Target, a Roadblock/LC7 domain-containing protein from a Thermoplasmatales archaeon: MKSMTKNYKEILRELEMEKGVEGVFIVSRDGLPVYTNIENFHVEVFSAMVATILSSAEIAIDEIKGGVPKFVVIEGKNRKIVVGGAGPDYLIAVVTSPDVEFLDLMQKIGKELGKND

Starting minibinder: SKVEKENKELIKELKELLKQLEKDLASDKLSDSDVASNARGINKLQRKFLSIEIEEKYRKEILDLIVENLKVLKKSAIKLFGKDSIIVIFLFPQ

The site is a largely helical face of the target, with nonpolar Val45, Met49 and Ile53, polar Thr52 and Ser55, and several acidic residues, bordered by loops and strands. The binder meets it mainly through its second, third and fourth helices. All structures and outcomes here come from computation, not measurement. Substitutions are in the binder, and each design is compared with the parent sequence, the best one so far.

Leu50, in the second helix, rests against the target's Glu58 and Ile59, so what does Leu50Lys do? It is predicted to weaken binding. Lysine keeps both neighbors and forms a salt bridge with Glu58, but the binder's Gln46 loses a backbone hydrogen bond to the target's Thr52. An exposed ion pair may not repay that loss.

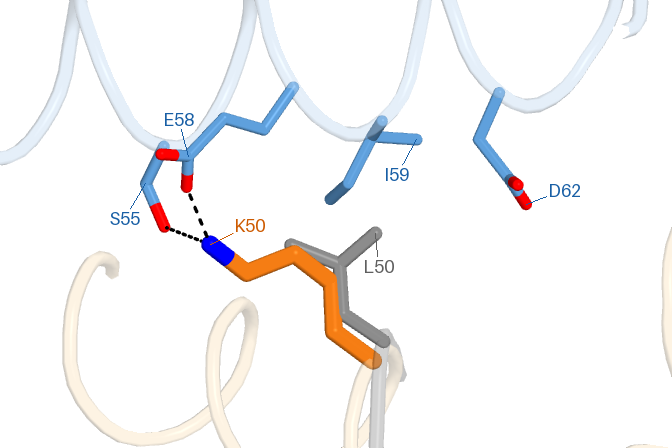
Leu50Lys near target Glu58 and Ile59, with the old side chain gray, the new one orange and target residues blue. Each close-up shows one of several predicted models, with close polar atoms joined by dashes; the text counts only contacts that most of the models share.

What if Leu50Ala is paired with Ala36Val, in the same helix against the target's Glu44 and Val45? The calculation strongly disfavors this design and finds no reliable pose. Crowding at position 36 or lost packing at 50 could be responsible.

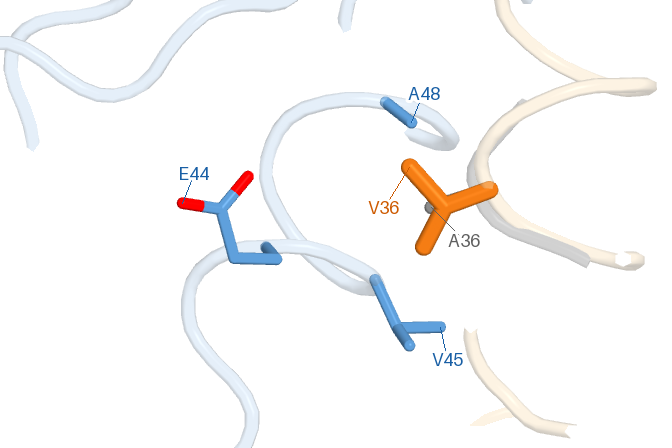
Ala36Val beside target Glu44, Val45 and Ala48.

How do Phe49Val, Leu73Ile, Phe90Glu and Leu91Trp fare together? The original residues touch, respectively, the target's Ile59, Met49, Arg79 with Ile81, and Met49 with Ile53. Predicted affinity decreases. Val49 keeps its partner and Trp91 reaches more nonpolar surface, but Ile73 and Glu90 only graze the target, perhaps cancelling any gain.

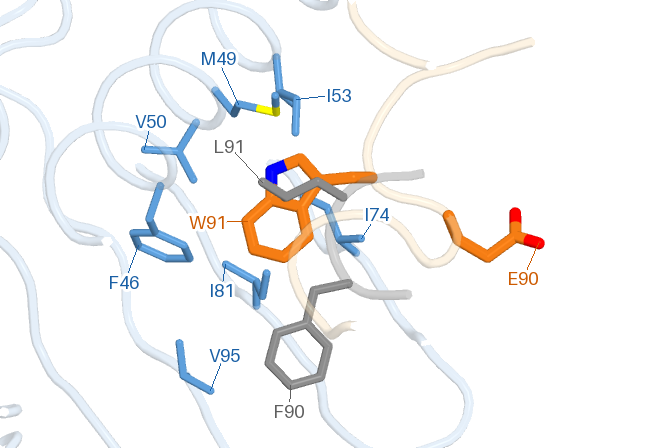
Leu91Trp and Phe90Glu with target Phe46, Met49, Ile53, Ile74 and Ile81.

Val35, in the second helix, just brushes the target's Val45 and Met49; does Val35Ile matter? The score is essentially unchanged. Isoleucine makes the same faint contacts, so its extra carbon apparently fills nothing useful.

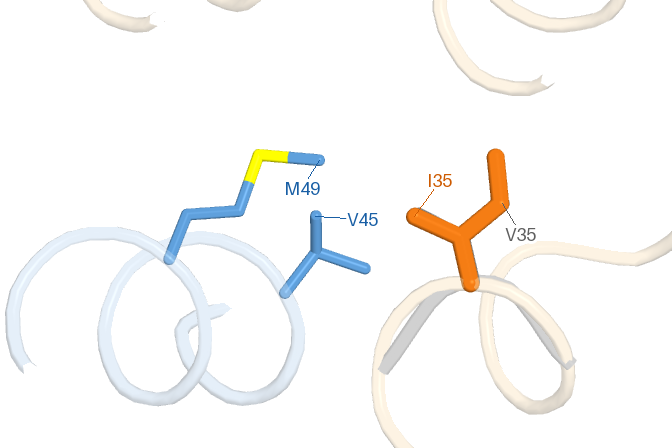
Val35Ile beside target Val45 and Met49.

What follows from Arg40His, Asn43Gln, Phe49Met and Ile87Leu? Arg40 forms a salt bridge with the target's Glu44, Asn43 hydrogen-bonds to its Ser55 and Arg29 backbone, Phe49 meets its Ile59, and Ile87 meets its His42 and Val45. The design is far inferior by the score, with no dependable pose. Disturbed polar contacts are a plausible cause, though no substitution is isolated.

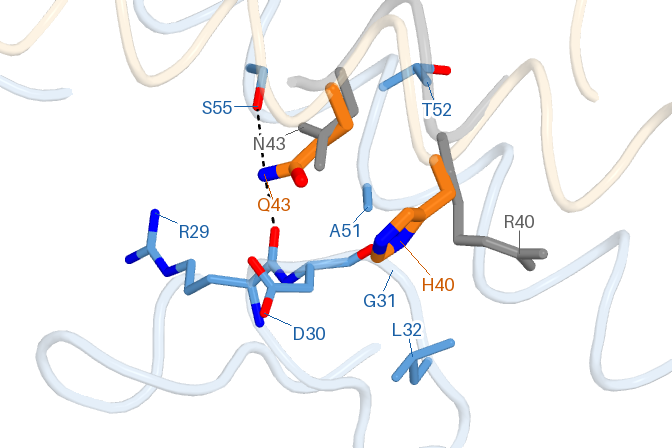
Asn43Gln and Arg40His near target Arg29, Leu32, Thr52 and Ser55.

What about Ile87Met alone, where the fourth helix meets the target's His42 and Val45? Predicted affinity holds about level. Methionine trades Val45 for the target's Phe46, while the binder's Phe90 picks up the target's Ile74. One nonpolar arrangement seems as good as the other, and Ile87 stays.

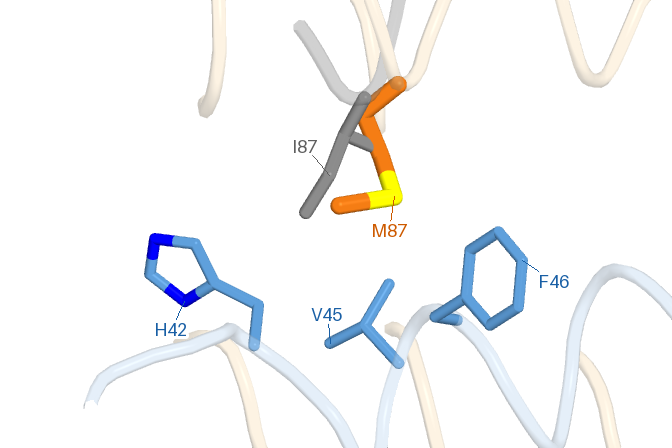
Ile87Met with target His42, Val45 and Phe46.

Leu91, also in the fourth helix, lies on the target's Met49 and Ile53; how does Leu91Phe compare? It is predicted to strengthen binding. The ring keeps those partners and adds the target's Phe46, Val50, Ile74 and Ile81, probably filling a hydrophobic pocket that leucine leaves partly empty. This design becomes the parent sequence.

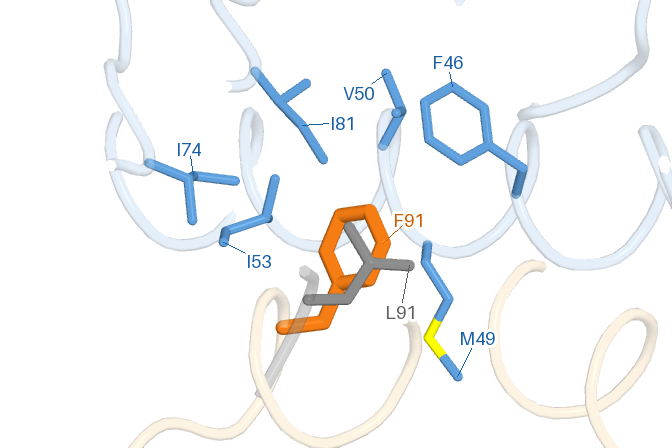
Leu91Phe among target Phe46, Met49, Val50, Ile53, Ile74 and Ile81.

With Phe91 in that pocket, what does Phe91Trp do? The design is expected to be a weaker binder. Tryptophan hydrogen-bonds to the backbone of the target's Met49 and touches its Thr52, but leaves Phe46, Val50, Ile74 and Ile81. Since it reached most of these in the earlier combination, it can enter the pocket but seems to fit less readily.

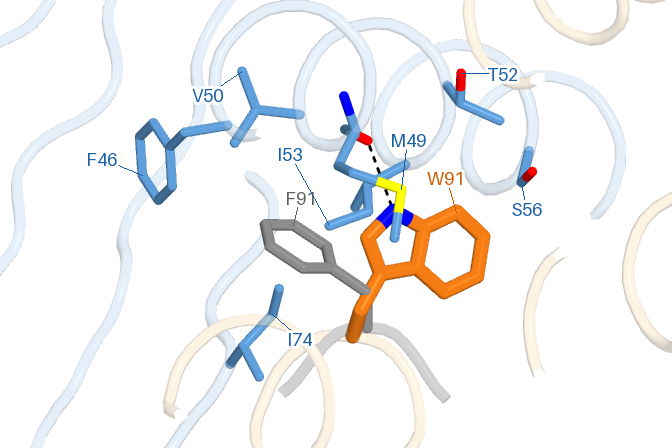
Phe91Trp with target Met49, Thr52, Ile53 and neighbors.

How do Ala39Ser and Arg47Tyr perform in the second helix? Ala39 sits against the target's Ala48 and bonds through its backbone to Thr52, while Arg47 touches the target's Arg29 and pairs with its Asp30. The pair is disfavored by the calculation. Ser39 adds hydrogen bonds to Ala48 and Thr52, and Tyr47 bonds to the target's Arg29 and Glu58, but the salt bridge goes. New hydrogen bonds may gain little when they merely replace bonds to water.

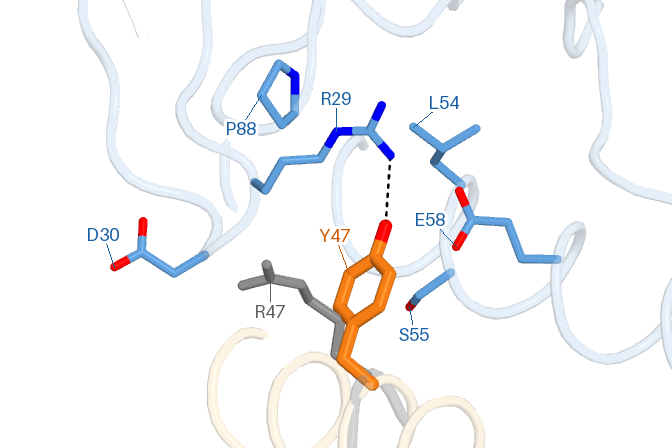
Arg47Tyr near target Arg29, Asp30, Ser55 and Glu58.

What if Ala39Gln, facing the target's Ala48 and Thr52, accompanies Arg59Thr, whose third-helix arginine pairs with the target's Asp62 and Glu63? Predicted affinity decreases sharply. Gln39 adds a hydrogen bond to Thr52 and Thr59 makes one to Glu63, but the salt bridges vanish and the binder shifts. Added bulk at 39 or lost charge at 59 could explain it.

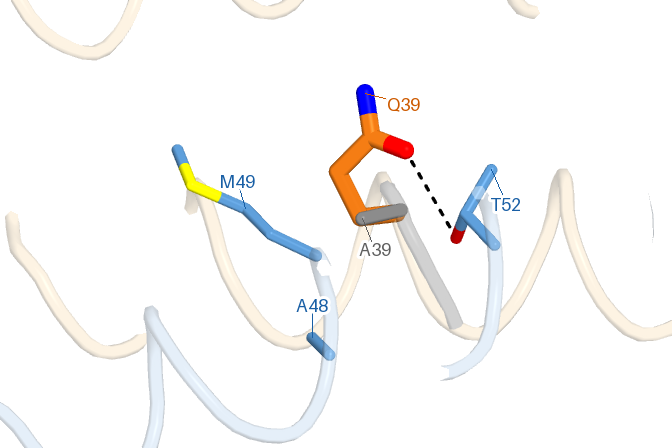
Ala39Gln with target Ala48, Met49 and Thr52.

Phe91 contacts the pocket around the target's Met49 and Ile53, so what is the effect of Phe91Arg? It is predicted to weaken binding greatly. Arginine finds no lasting contact, and the binder's Ile87 and Phe90 lose partners too. Burying a charge among nonpolar side chains is probably too costly.

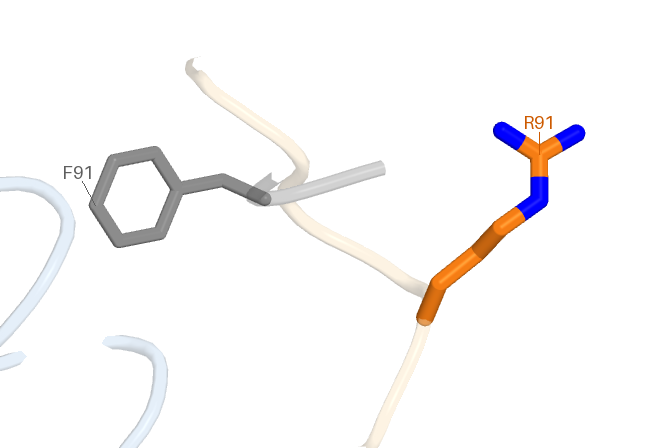
Phe91Arg with the earlier binder overlaid on the new pose, and no target residue near enough to draw.

How does the set Arg40Ile, Phe49Ala, Leu73Gln and Phe90Leu rank? The old residues respectively engage the target's Glu44 and Gly31–Leu32 loop, Ile59, Met49, and the patch around Ile74 and Arg79. It is far inferior by the score. Ile40 retains only the target's Ala48, Ala49 loses contact, Gln73 hardly reaches Met49 and Leu90 covers less surface. The losses likely add up.

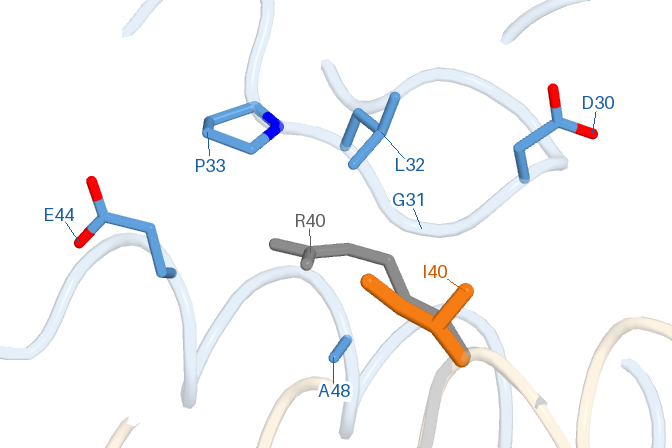
Arg40Ile near target Gly31, Leu32, Glu44 and Ala48.

What happens with Arg40Tyr and Phe92Gly, given that Arg40 pairs with the target's Glu44 and Phe92, in the binder's terminal loop, covers the target's Met49? A much weaker binder is expected. Tyr40 only skims the target's Asp30 and Ala48, and Gly92 makes no stable contact. The binder's Phe90 moves onto Met49, apparently without making up for the missing charge and ring.

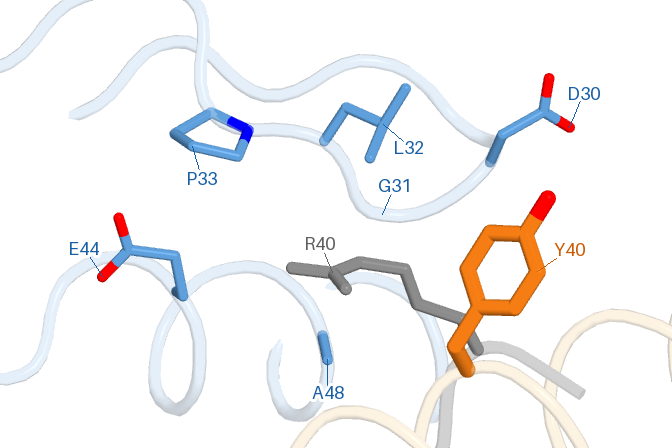
Arg40Tyr near target Asp30, Glu44 and Ala48.

Leu70, in the third helix, grazes the target's Thr52 and Ser56, and Ile86, in the fourth, grazes its Arg79; what do Leu70Phe and Ile86Tyr bring? Predicted affinity increases, although the binder's Arg59 loses its salt bridge to the target's Asp62. Phe70 settles on Thr52 and Tyr86 on the target's Phe41. Larger rings plausibly close gaps, though their separate shares are unknown. Both join the parent sequence.

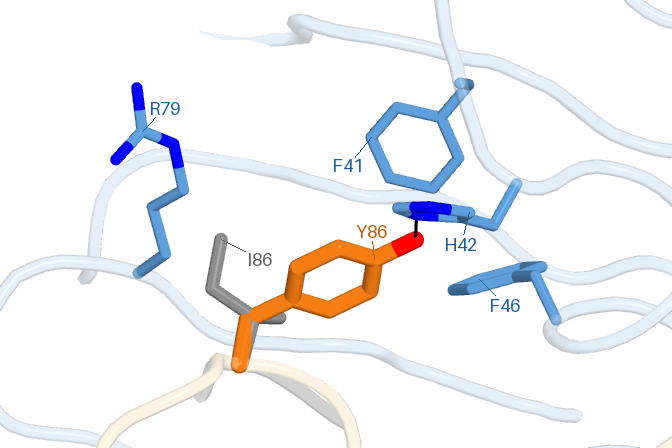
Ile86Tyr with target Phe41, His42, Phe46 and Arg79.

What comes of Ala36Ile, Ala39Phe, Asn43Asp and Phe91Ile? The alanines lie against the target's Val45 and Ala48, Asn43 bonds to its Arg29 and Ser55, and Phe91 occupies its pocket. The design is heavily disfavored, and the calculation yields no trustworthy pose. Crowding at the alanines, loss of asparagine's hydrogen-bond donor and poorer pocket filling are all candidates.

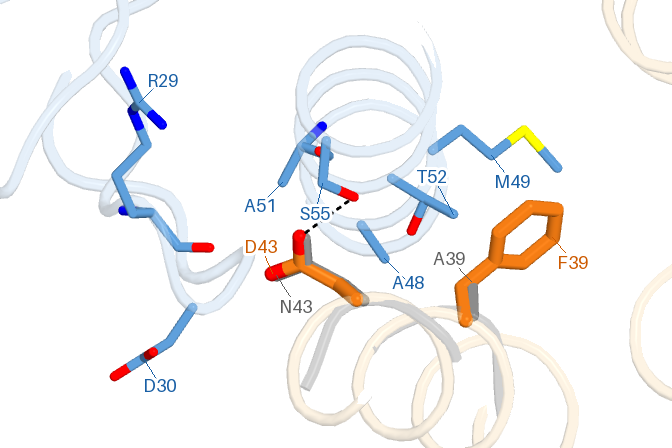
Asn43Asp and Ala39Phe near target Arg29, Ala48, Thr52 and Ser55.

How do Leu18Lys, Arg59Lys, Val67Ala and Ile89Gln compare? Arg59 pairs with the target's Glu63, while the others, in the first, third and fourth helices, have no regular target contact. This design is superior by the score and becomes the parent sequence. Lys59 keeps the salt bridge and the rest remain off the interface, so these contacts do not explain the gain.

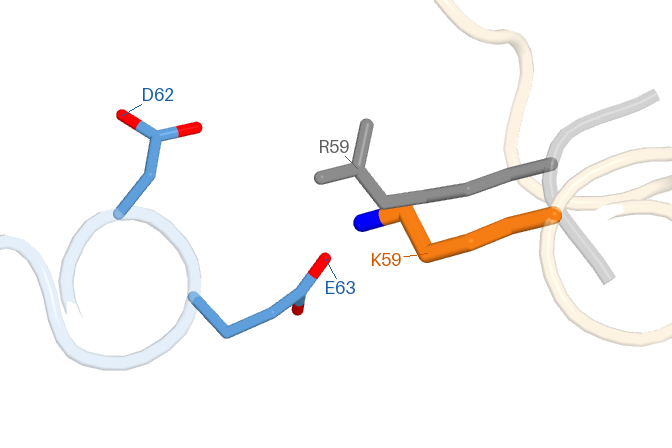
Arg59Lys beside target Asp62 and Glu63.

Phe81, in the third helix, leans on the target's His42 and Val45; what does Phe81Thr do? Predicted affinity decreases steeply. Threonine loses touch with the target, and the binder's Ile42, Gln46 and Tyr86 each give up a contact. The ring probably helps seat the wider interface.

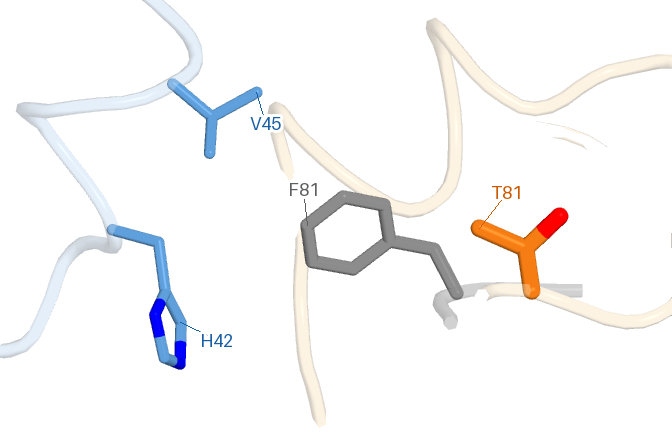
Phe81Thr near target His42 and Val45.

What is the result of Arg40Lys, Gln46Leu, Arg47Phe and Phe90Leu? Arg40 pairs with the target's Glu44, Gln46 hydrogen-bonds to its Thr52, Ser55 and Ser56, Arg47 touches its Arg29, and Phe90 covers the patch around its Ile81. A far weaker binder is expected. Phe47 stays on Arg29, but Lys40 misses the salt bridge, Leu46 packs without hydrogen bonds and Leu90 keeps only Ile81. Similar charge or size seems insufficient to preserve these interactions.

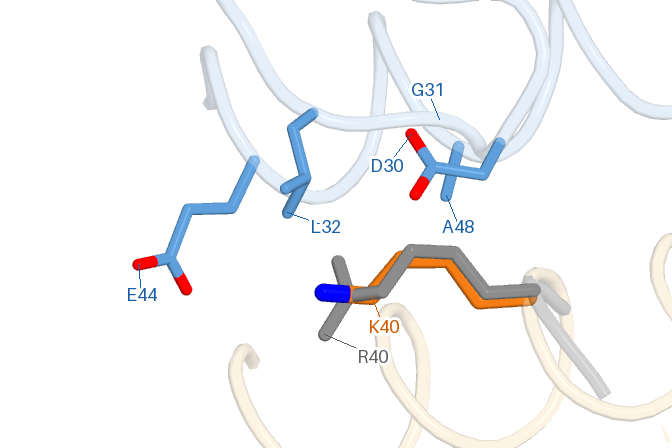
Arg40Lys near target Asp30, Leu32, Glu44 and Ala48.

And how do Arg40Trp and Phe92Arg fare, replacing the partners of the target's Glu44 and Met49? The calculation strongly disfavors them, giving no credible pose. Both may be mismatches, with a neutral ring facing an acid and a charge facing a nonpolar patch.

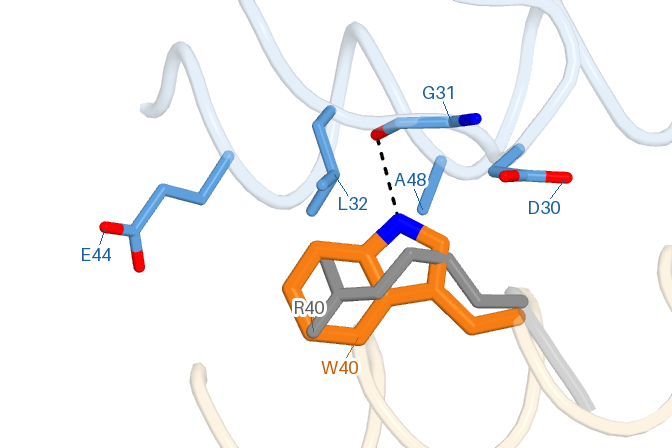
Arg40Trp near target Asp30, Leu32, Glu44 and Ala48.

The best design overall carries Leu18Lys, Arg59Lys, Val67Ala, Leu70Phe, Ile86Tyr, Ile89Gln and Leu91Phe. It is far superior to the start by the score, and its interface is modelled with confidence.

Its sequence: SKVEKENKELIKELKELKKQLEKDLASDKLSDSDVASNARGINKLQRKFLSIEIEEKYKKEILDLIAENFKVLKKSAIKLFGKDSYIVQFFFPQ

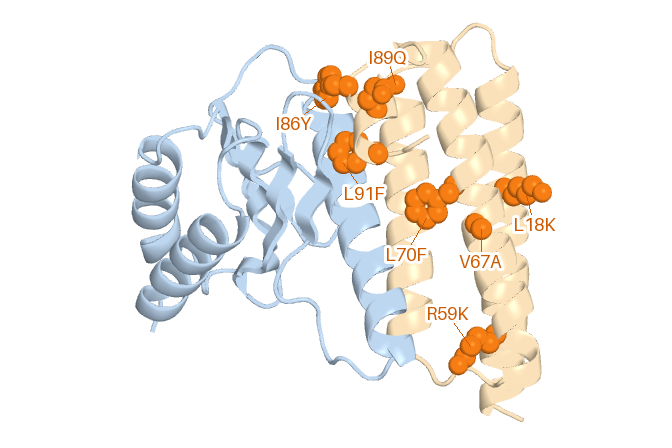
The final complex, with the target pale blue, the binder pale orange and side chains that differ from the start as orange spheres.

Against this target, the predictions favor aromatic packing around a precise set of polar contacts. The clearest preferences are phenylalanine at binder position 91, in the pocket by the target's Met49 and Ile53, and at 81, over its His42 and Val45. Rings at binder positions 70, 86, 90 and 92 and nonpolar residues at 49 and 73 also suit the modelled interface, though they were only changed in combinations.

Combined substitutions likewise point to keeping the binder's Arg40 for the target's Glu44, its Asn43 and Gln46 for hydrogen bonds around the target's Thr52 and Ser55, a positive residue at 59 for the target's Glu63, and small alanines at 36 and 39. Binder positions 35 and 87 tolerate the nonpolar swaps tried alone. The predictions argue against arginine or tryptophan at 91, a small polar residue at 81, and trading the binder's Leu50 for a surface salt bridge.